# Mutating a nanobody against a SUKH-3 immunity protein

The target is the SUKH-3 immunity protein of a toxin-antitoxin system.

Target sequence: MNSELPAGWTIERVRALSGDPSAAQLSFSSDRLVVVEVAGQGDYEPLRPDVILAFHELCLVRDDGEWFMGQLDDDGSVICWASYGSDLAEAIRSL

Starting nanobody, numbered sequentially rather than by an antibody scheme: QVQLVESGGGLVQAGGSLRLSCAASGRTDSISAMAWFRRAPGKEREFVAAIRWSGGTTYYTDSVKGRFTISRDHAKNTVSLQMNSLRPEDTAVYYCAALLADGSKFEPPLSWGQGTRVTVSA

Every structure and binding outcome here is a computed prediction, not a measurement.

## CDR3 and the target's loops

Is the nanobody mutation D102->Y a predicted improvement over the starting sequence?

Result: No, it is a large step backward. Binder D102, in CDR3, only grazes target D74, yet with tyrosine there the complex can no longer be modelled reliably. So faint a contact does not explain the loss. The starting design remains the parent sequence, the best so far, from which each candidate is made.

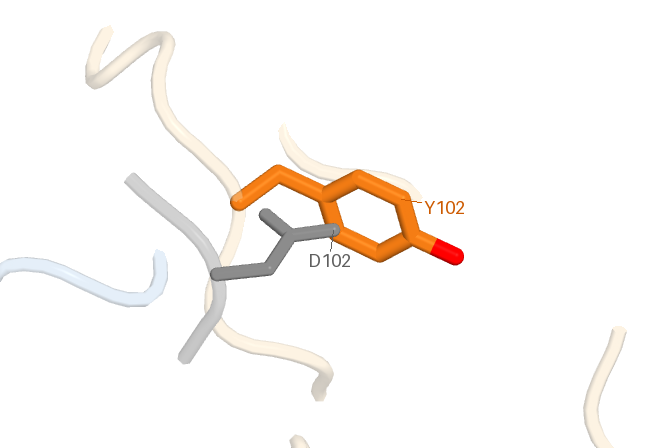
Close-up of D102->Y, with the old side chain gray and the new one orange; target residues, blue in these views, are too distant to be drawn here. The close-ups each come from a single predicted structure, whose polar contacts are dashed; the discussion ignores those that don't recur across predictions.

Is F106->Y predicted to be affinity-enhancing, affinity-reducing or neutral?

Result: Affinity-enhancing in the model. Binder F106 rests against target L26 and L72 and makes a backbone hydrogen bond to target R32. Tyrosine keeps all of this and adds a hydrogen bond to the backbone of target H56. The ring probably suits the nonpolar leucines, while its hydroxyl reaches a polar partner beside them. Y106 joins the parent sequence.

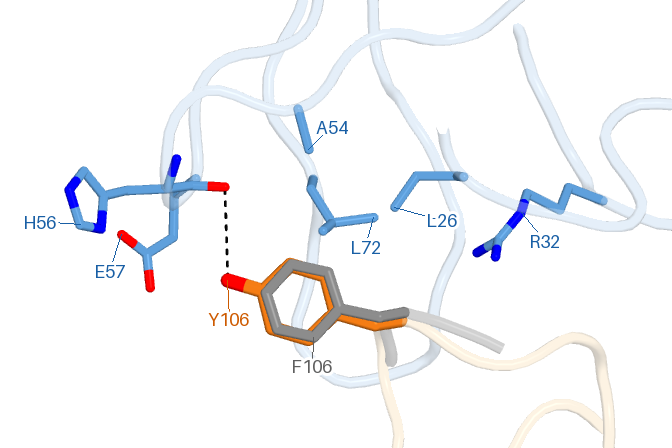
F106->Y among target L26, R32, A54, H56, E57 and L72.

Is L110->Y expected to raise or lower affinity?

Result: It is expected to do neither. Binder L110 has no consistent partner in this parent, whereas tyrosine hydrogen-bonds to the backbone of target L33. Meanwhile, binder A50 loses touch with target L33, and binder K105 loses its salt bridge to target D74. The gain and losses may cancel, and the parent keeps L110.

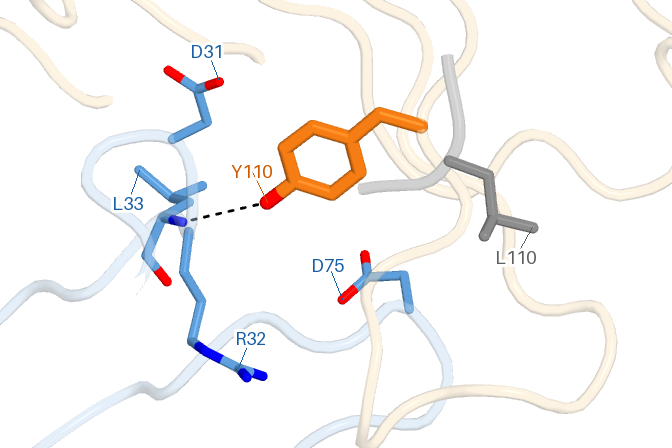
L110->Y beside target D31, R32, L33 and D75.

## The surface formed by CDR2 and CDR3

Is the candidate with Y59->W and P109->K a poorer binder than the parent sequence?

Result: Yes, it is predicted to be much poorer. Binder Y59, in CDR2, lies against target L33, V35 and Y44, and tryptophan gives up L33. In CDR3, P109 leans on target D31, which lysine hardly reaches. Binder F37 and R45 also lose their hold on target D31, as does binder A50 on target L33. The disturbance thus spreads into the framework, though neither mutation can be blamed separately. Both are dropped.

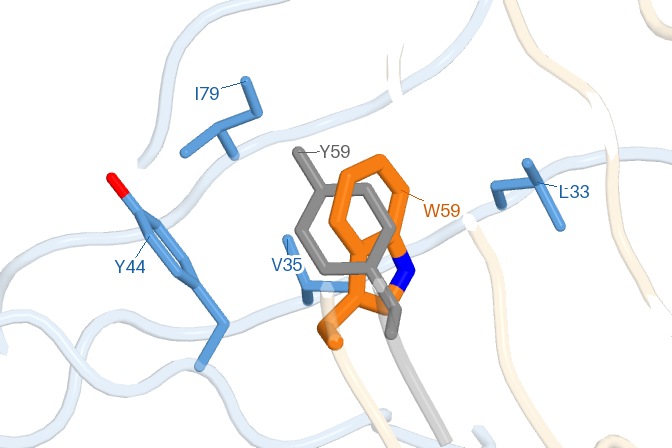
Y59->W with target L33, V35, Y44 and I79.

Would K105->Y disrupt binding to the target?

Result: Yes, predicted binding is severely disrupted. Binder K105 lies along target L72, D73 and D74, forms salt bridges with target E57 and D74, and has a backbone hydrogen bond to target R32. The tyrosine candidate finds no dependable placement. A broad, rigid ring may fit this spot poorly, though that cannot be separated here from the loss of charge. K105 stays.

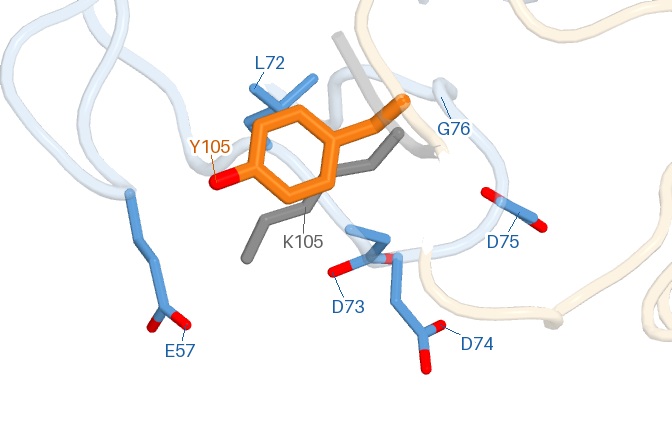
K105->Y near target E57 and the stretch from L72 to G76.

Do R52->N and L100->R together improve on the parent sequence?

Result: No, the prediction is a major setback. Binder R52, in CDR2, forms salt bridges with target D73 and D75 and hydrogen-bonds to target S77, while binder L100 only skims target D74 and D75. The candidate yields no trustworthy complex. Short, neutral asparagine may leave the aspartates without a positive partner, but the new arginine could also be responsible. Neither is kept.

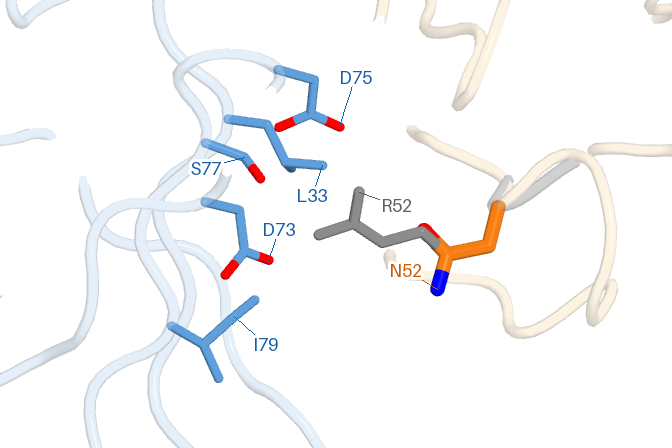
R52->N, laid onto the earlier design's pose, with target L33, D73, D75, S77 and I79.

How should L100->R with D102->Y be classed: enhancing, reducing or neutral?

Result: Strongly reducing for computed affinity. Both binder residues sit at the fringe of the interface, L100 near target D74 and D75, and D102 near target D74. Once they are mutated, the nanobody's position becomes uncertain. D102->Y has already done similar damage alone, so this says little about L100->R. The parent is unchanged.

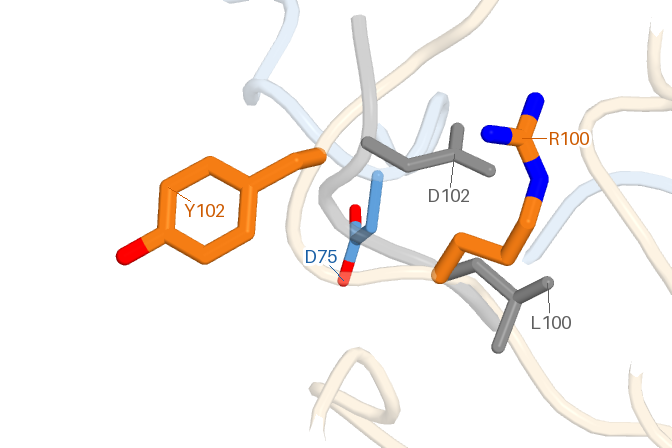
L100->R and D102->Y, laid onto the earlier design's pose, with target D75.

Is Y106->E expected to enhance or reduce affinity?

Result: It is expected to reduce it sharply. Binder Y106 covers target L26 and L72 and hydrogen-bonds with target R32 and H56, whereas the glutamate candidate has no reliable binding geometry. Trading an aromatic ring for a negative charge is probably costly beside leucines, especially on an already acidic surface. Y106 stays.

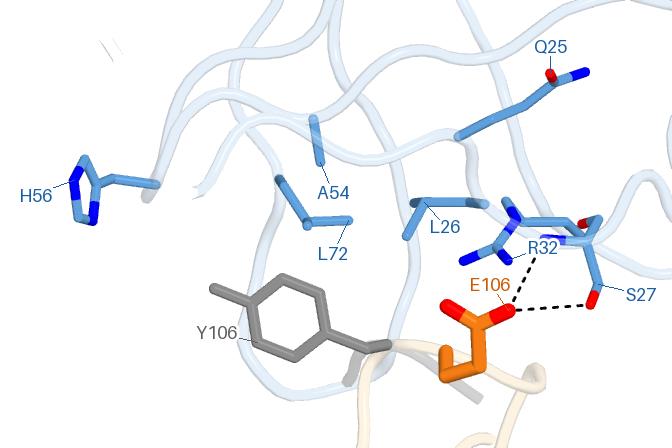
Y106->E with target residues including L26, R32, A54, H56 and L72.

Do R52->D and K105->E make a poorer binder than the parent sequence?

Result: Yes, far poorer by prediction. Binder R52 pairs with target D73 and D75, and binder K105 with target E57 and D74. With both charges reversed, no convincing complex emerges. Repulsion between acidic groups is the likely cause, though each mutation's share is unknown. The pair is discarded.

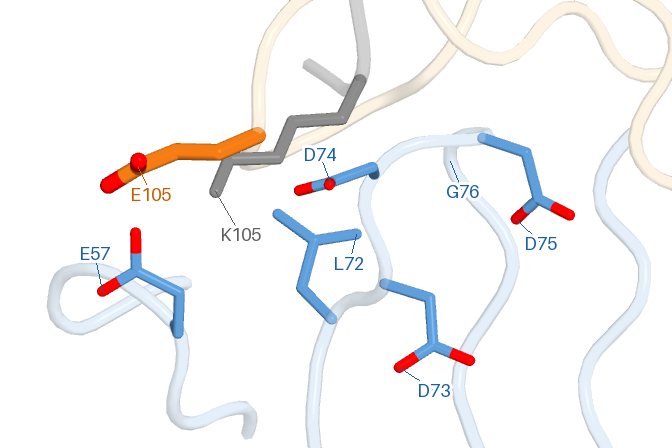
K105->E, laid onto the earlier design's pose, with target E57 and L72 through G76.

## CDR1 and the region around target D75

Would A33->K disrupt binding?

Result: No, it enhances predicted binding. Binder A33, in CDR1, scarcely reaches target D75. Lysine extends along target L33, forms salt bridges with target D73 and D75, and hydrogen-bonds to target S77. Its hydrocarbon stem and charged tip seem well matched to a leucine next to acids.

The new residue takes over some of the work of binder R52, which lets go of target D75 and S77. Binder A50 also leaves target L33, while binder Y59 gains contact with target I79 and binder K65 hydrogen-bonds to the backbone of target Y44. The parent sequence now carries K33 and Y106.

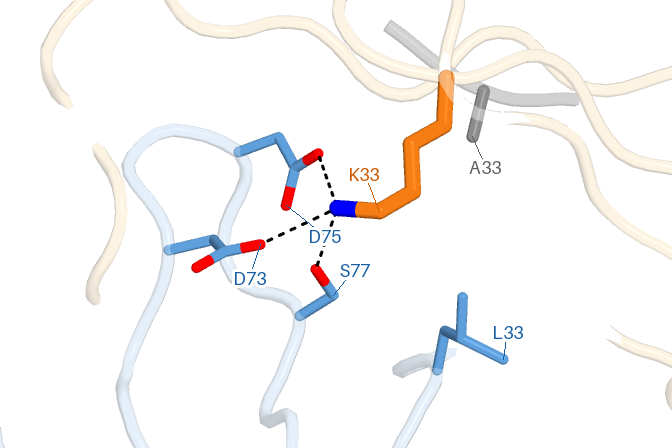
A33->K with target L33, D73, D75 and S77.

Is K33->A combined with P109->Y an improvement over this parent?

Result: No, it is modelled as a long step backward. Alanine removes the side chain that engages target L33, D73, D75 and S77, and tyrosine replaces a proline that just brushes target D75. The candidate cannot be placed with confidence. Earlier parents dock with A33, so the reversion alone seems insufficient to explain this, and P109->Y may be unfavorable in this particular sequence. Neither mutation is carried forward.

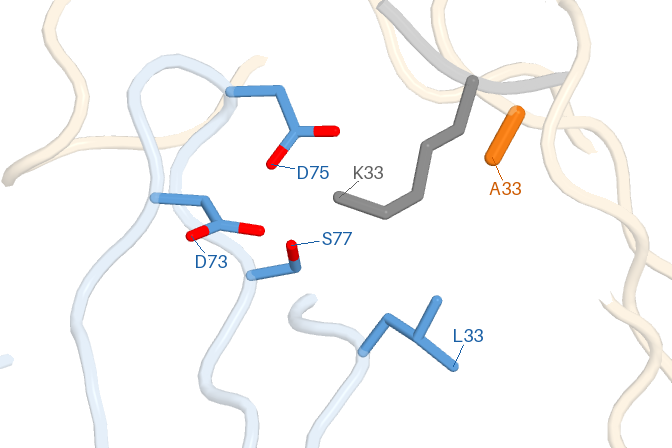
K33->A with target L33, D73, D75 and S77.

## CDR3 between target D31 and D75

Does L99->Q count as affinity-enhancing, affinity-reducing or neutral?

Result: Markedly affinity-reducing in the prediction. Binder L99 touches target L33 and D75, but glutamine retains only D75. Binder Y59 also loses target I79, and a new salt bridge from binder K65 to target D43 does not compensate. A polar amide is probably a poor substitute for nonpolar surface against target L33. The parent keeps L99.

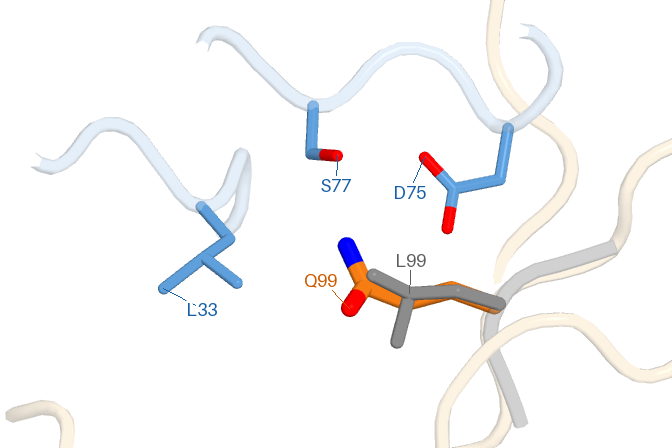
L99->Q beside target L33, D75 and S77.

Are K105->P and L110->Y together expected to strengthen or weaken binding?

Result: They are expected to strengthen it. Proline gives up lysine's salt bridges to target E57 and D74 and its contact with target D73. It still sits against target L72 and D74, and it makes a backbone hydrogen bond to target R32 that lysine lacks in this parent. Binder Y110 keeps leucine's contact with target D31 and adds hydrogen bonds to the backbone of target D31 and L33. Binder K65 gains a salt bridge to target D43.

Positive charge at binder position 105 thus appears dispensable here. L110->Y alone is neutral in an earlier parent, so the gain may come from the proline, the combination or the changed background. Both mutations enter the parent sequence.

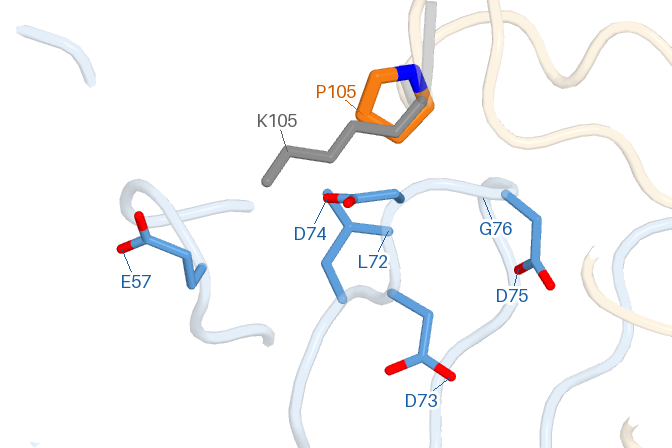
K105->P near target E57 and L72 through G76.

Is the candidate with L99->Y and P109->Y a poorer binder than the parent sequence?

Result: No, it is predicted to be a better one. Binder Y99 preserves the contacts with target L33 and D75 and adds a hydrogen bond to the backbone of target D31. Binder position 109 has no lasting target contact as either proline or tyrosine. Binder Y59 gains target L33, binder Y110 shifts its hydrogen bonding from the backbone of target D31 and L33 to that of R32, and binder K65 loses target D43.

The contacts point toward Y99, but an indirect effect of Y109 on the loop cannot be excluded. Both are carried forward.

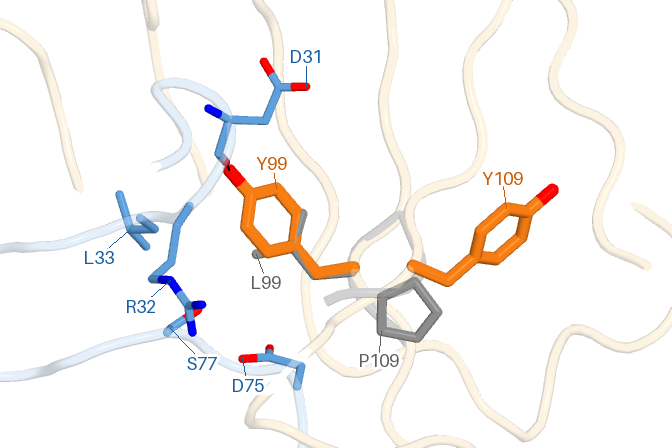
L99->Y and P109->Y with target D31, R32, L33, D75 and S77.

Would Y99->F with P105->R disrupt binding?

Result: Yes, modelled binding weakens. Phenylalanine still meets target L33 and D75 but lacks the hydroxyl that bonds to target D31, and binder Y110 loses its hydrogen bond to target R32. Arginine keeps proline's contacts and adds a salt bridge to target D74 and a hydrogen bond to the backbone of target L72. These gains may be outweighed by the lost bonds or by the loss of proline's compact, rigid shape. The parent stays as it is.

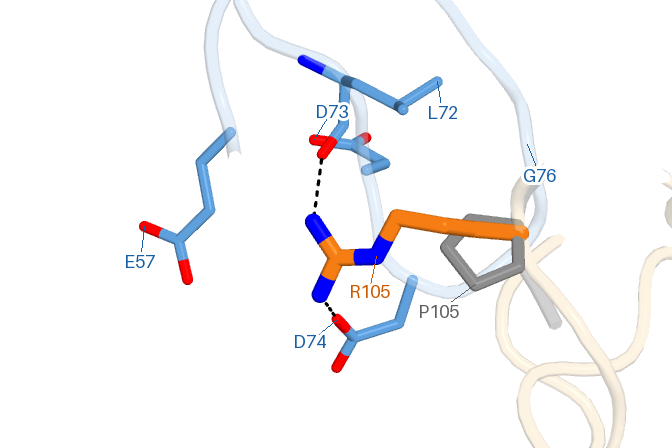
P105->R with target E57, L72, D73, D74 and G76.

Is P105->Y an improvement over the parent sequence?

Result: No, it is a predicted step backward. Like proline, tyrosine touches target L72 and D74 and makes the backbone hydrogen bond to target R32. The only loss is between binder Y59 and target I79, so the contacts explain little. Proline may hold the loop in a more suitable shape, and it is retained.

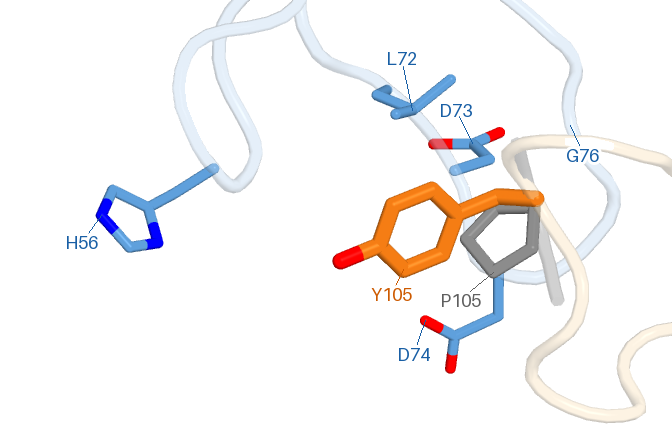
P105->Y with target H56, L72, D73, D74 and G76.

## The whole interface

The best design carries A33->K, L99->Y, K105->P, F106->Y, P109->Y and L110->Y. It is predicted to bind far better than the starting nanobody, and its interface is modelled with confidence.

Final sequence: QVQLVESGGGLVQAGGSLRLSCAASGRTDSISKMAWFRRAPGKEREFVAAIRWSGGTTYYTDSVKGRFTISRDHAKNTVSLQMNSLRPEDTAVYYCAAYLADGSPYEPYYSWGQGTRVTVSA

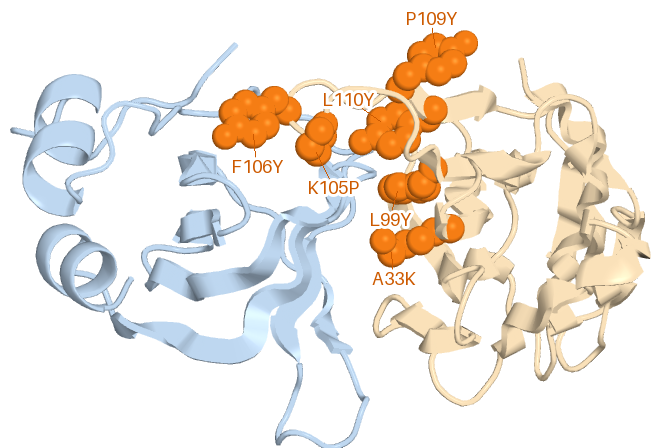
The final complex, with the target pale blue, the binder pale orange and the side chains that differ from the start as orange spheres.

The predictions favor a long, positive side chain facing target D73, D75 and S77, supplied by binder K33, and an aromatic ring against target L26 and L72, supplied by binder Y106. Each is supported by a single mutation. Evidence from pairs favors tyrosines at binder positions 99 and 110, which reach the target backbone at D31 and R32, and a compact proline at 105. Binder Y109 has no clear role of its own.

Around these positions, binder Y59 covers target L33, V35, Y44 and I79. From the framework, F47 meets target L33 and P46, while F37, R45 and W112 surround target D31.

The predictions argue against glutamate at binder position 106, glutamine at 99, tyrosine at 102 or 105, and acids at 52 and 105 together. Overall, they favor a binder that covers the target's leucines, hydrogen-bonds to its loop backbone and brings positive charge to target D73 and D75.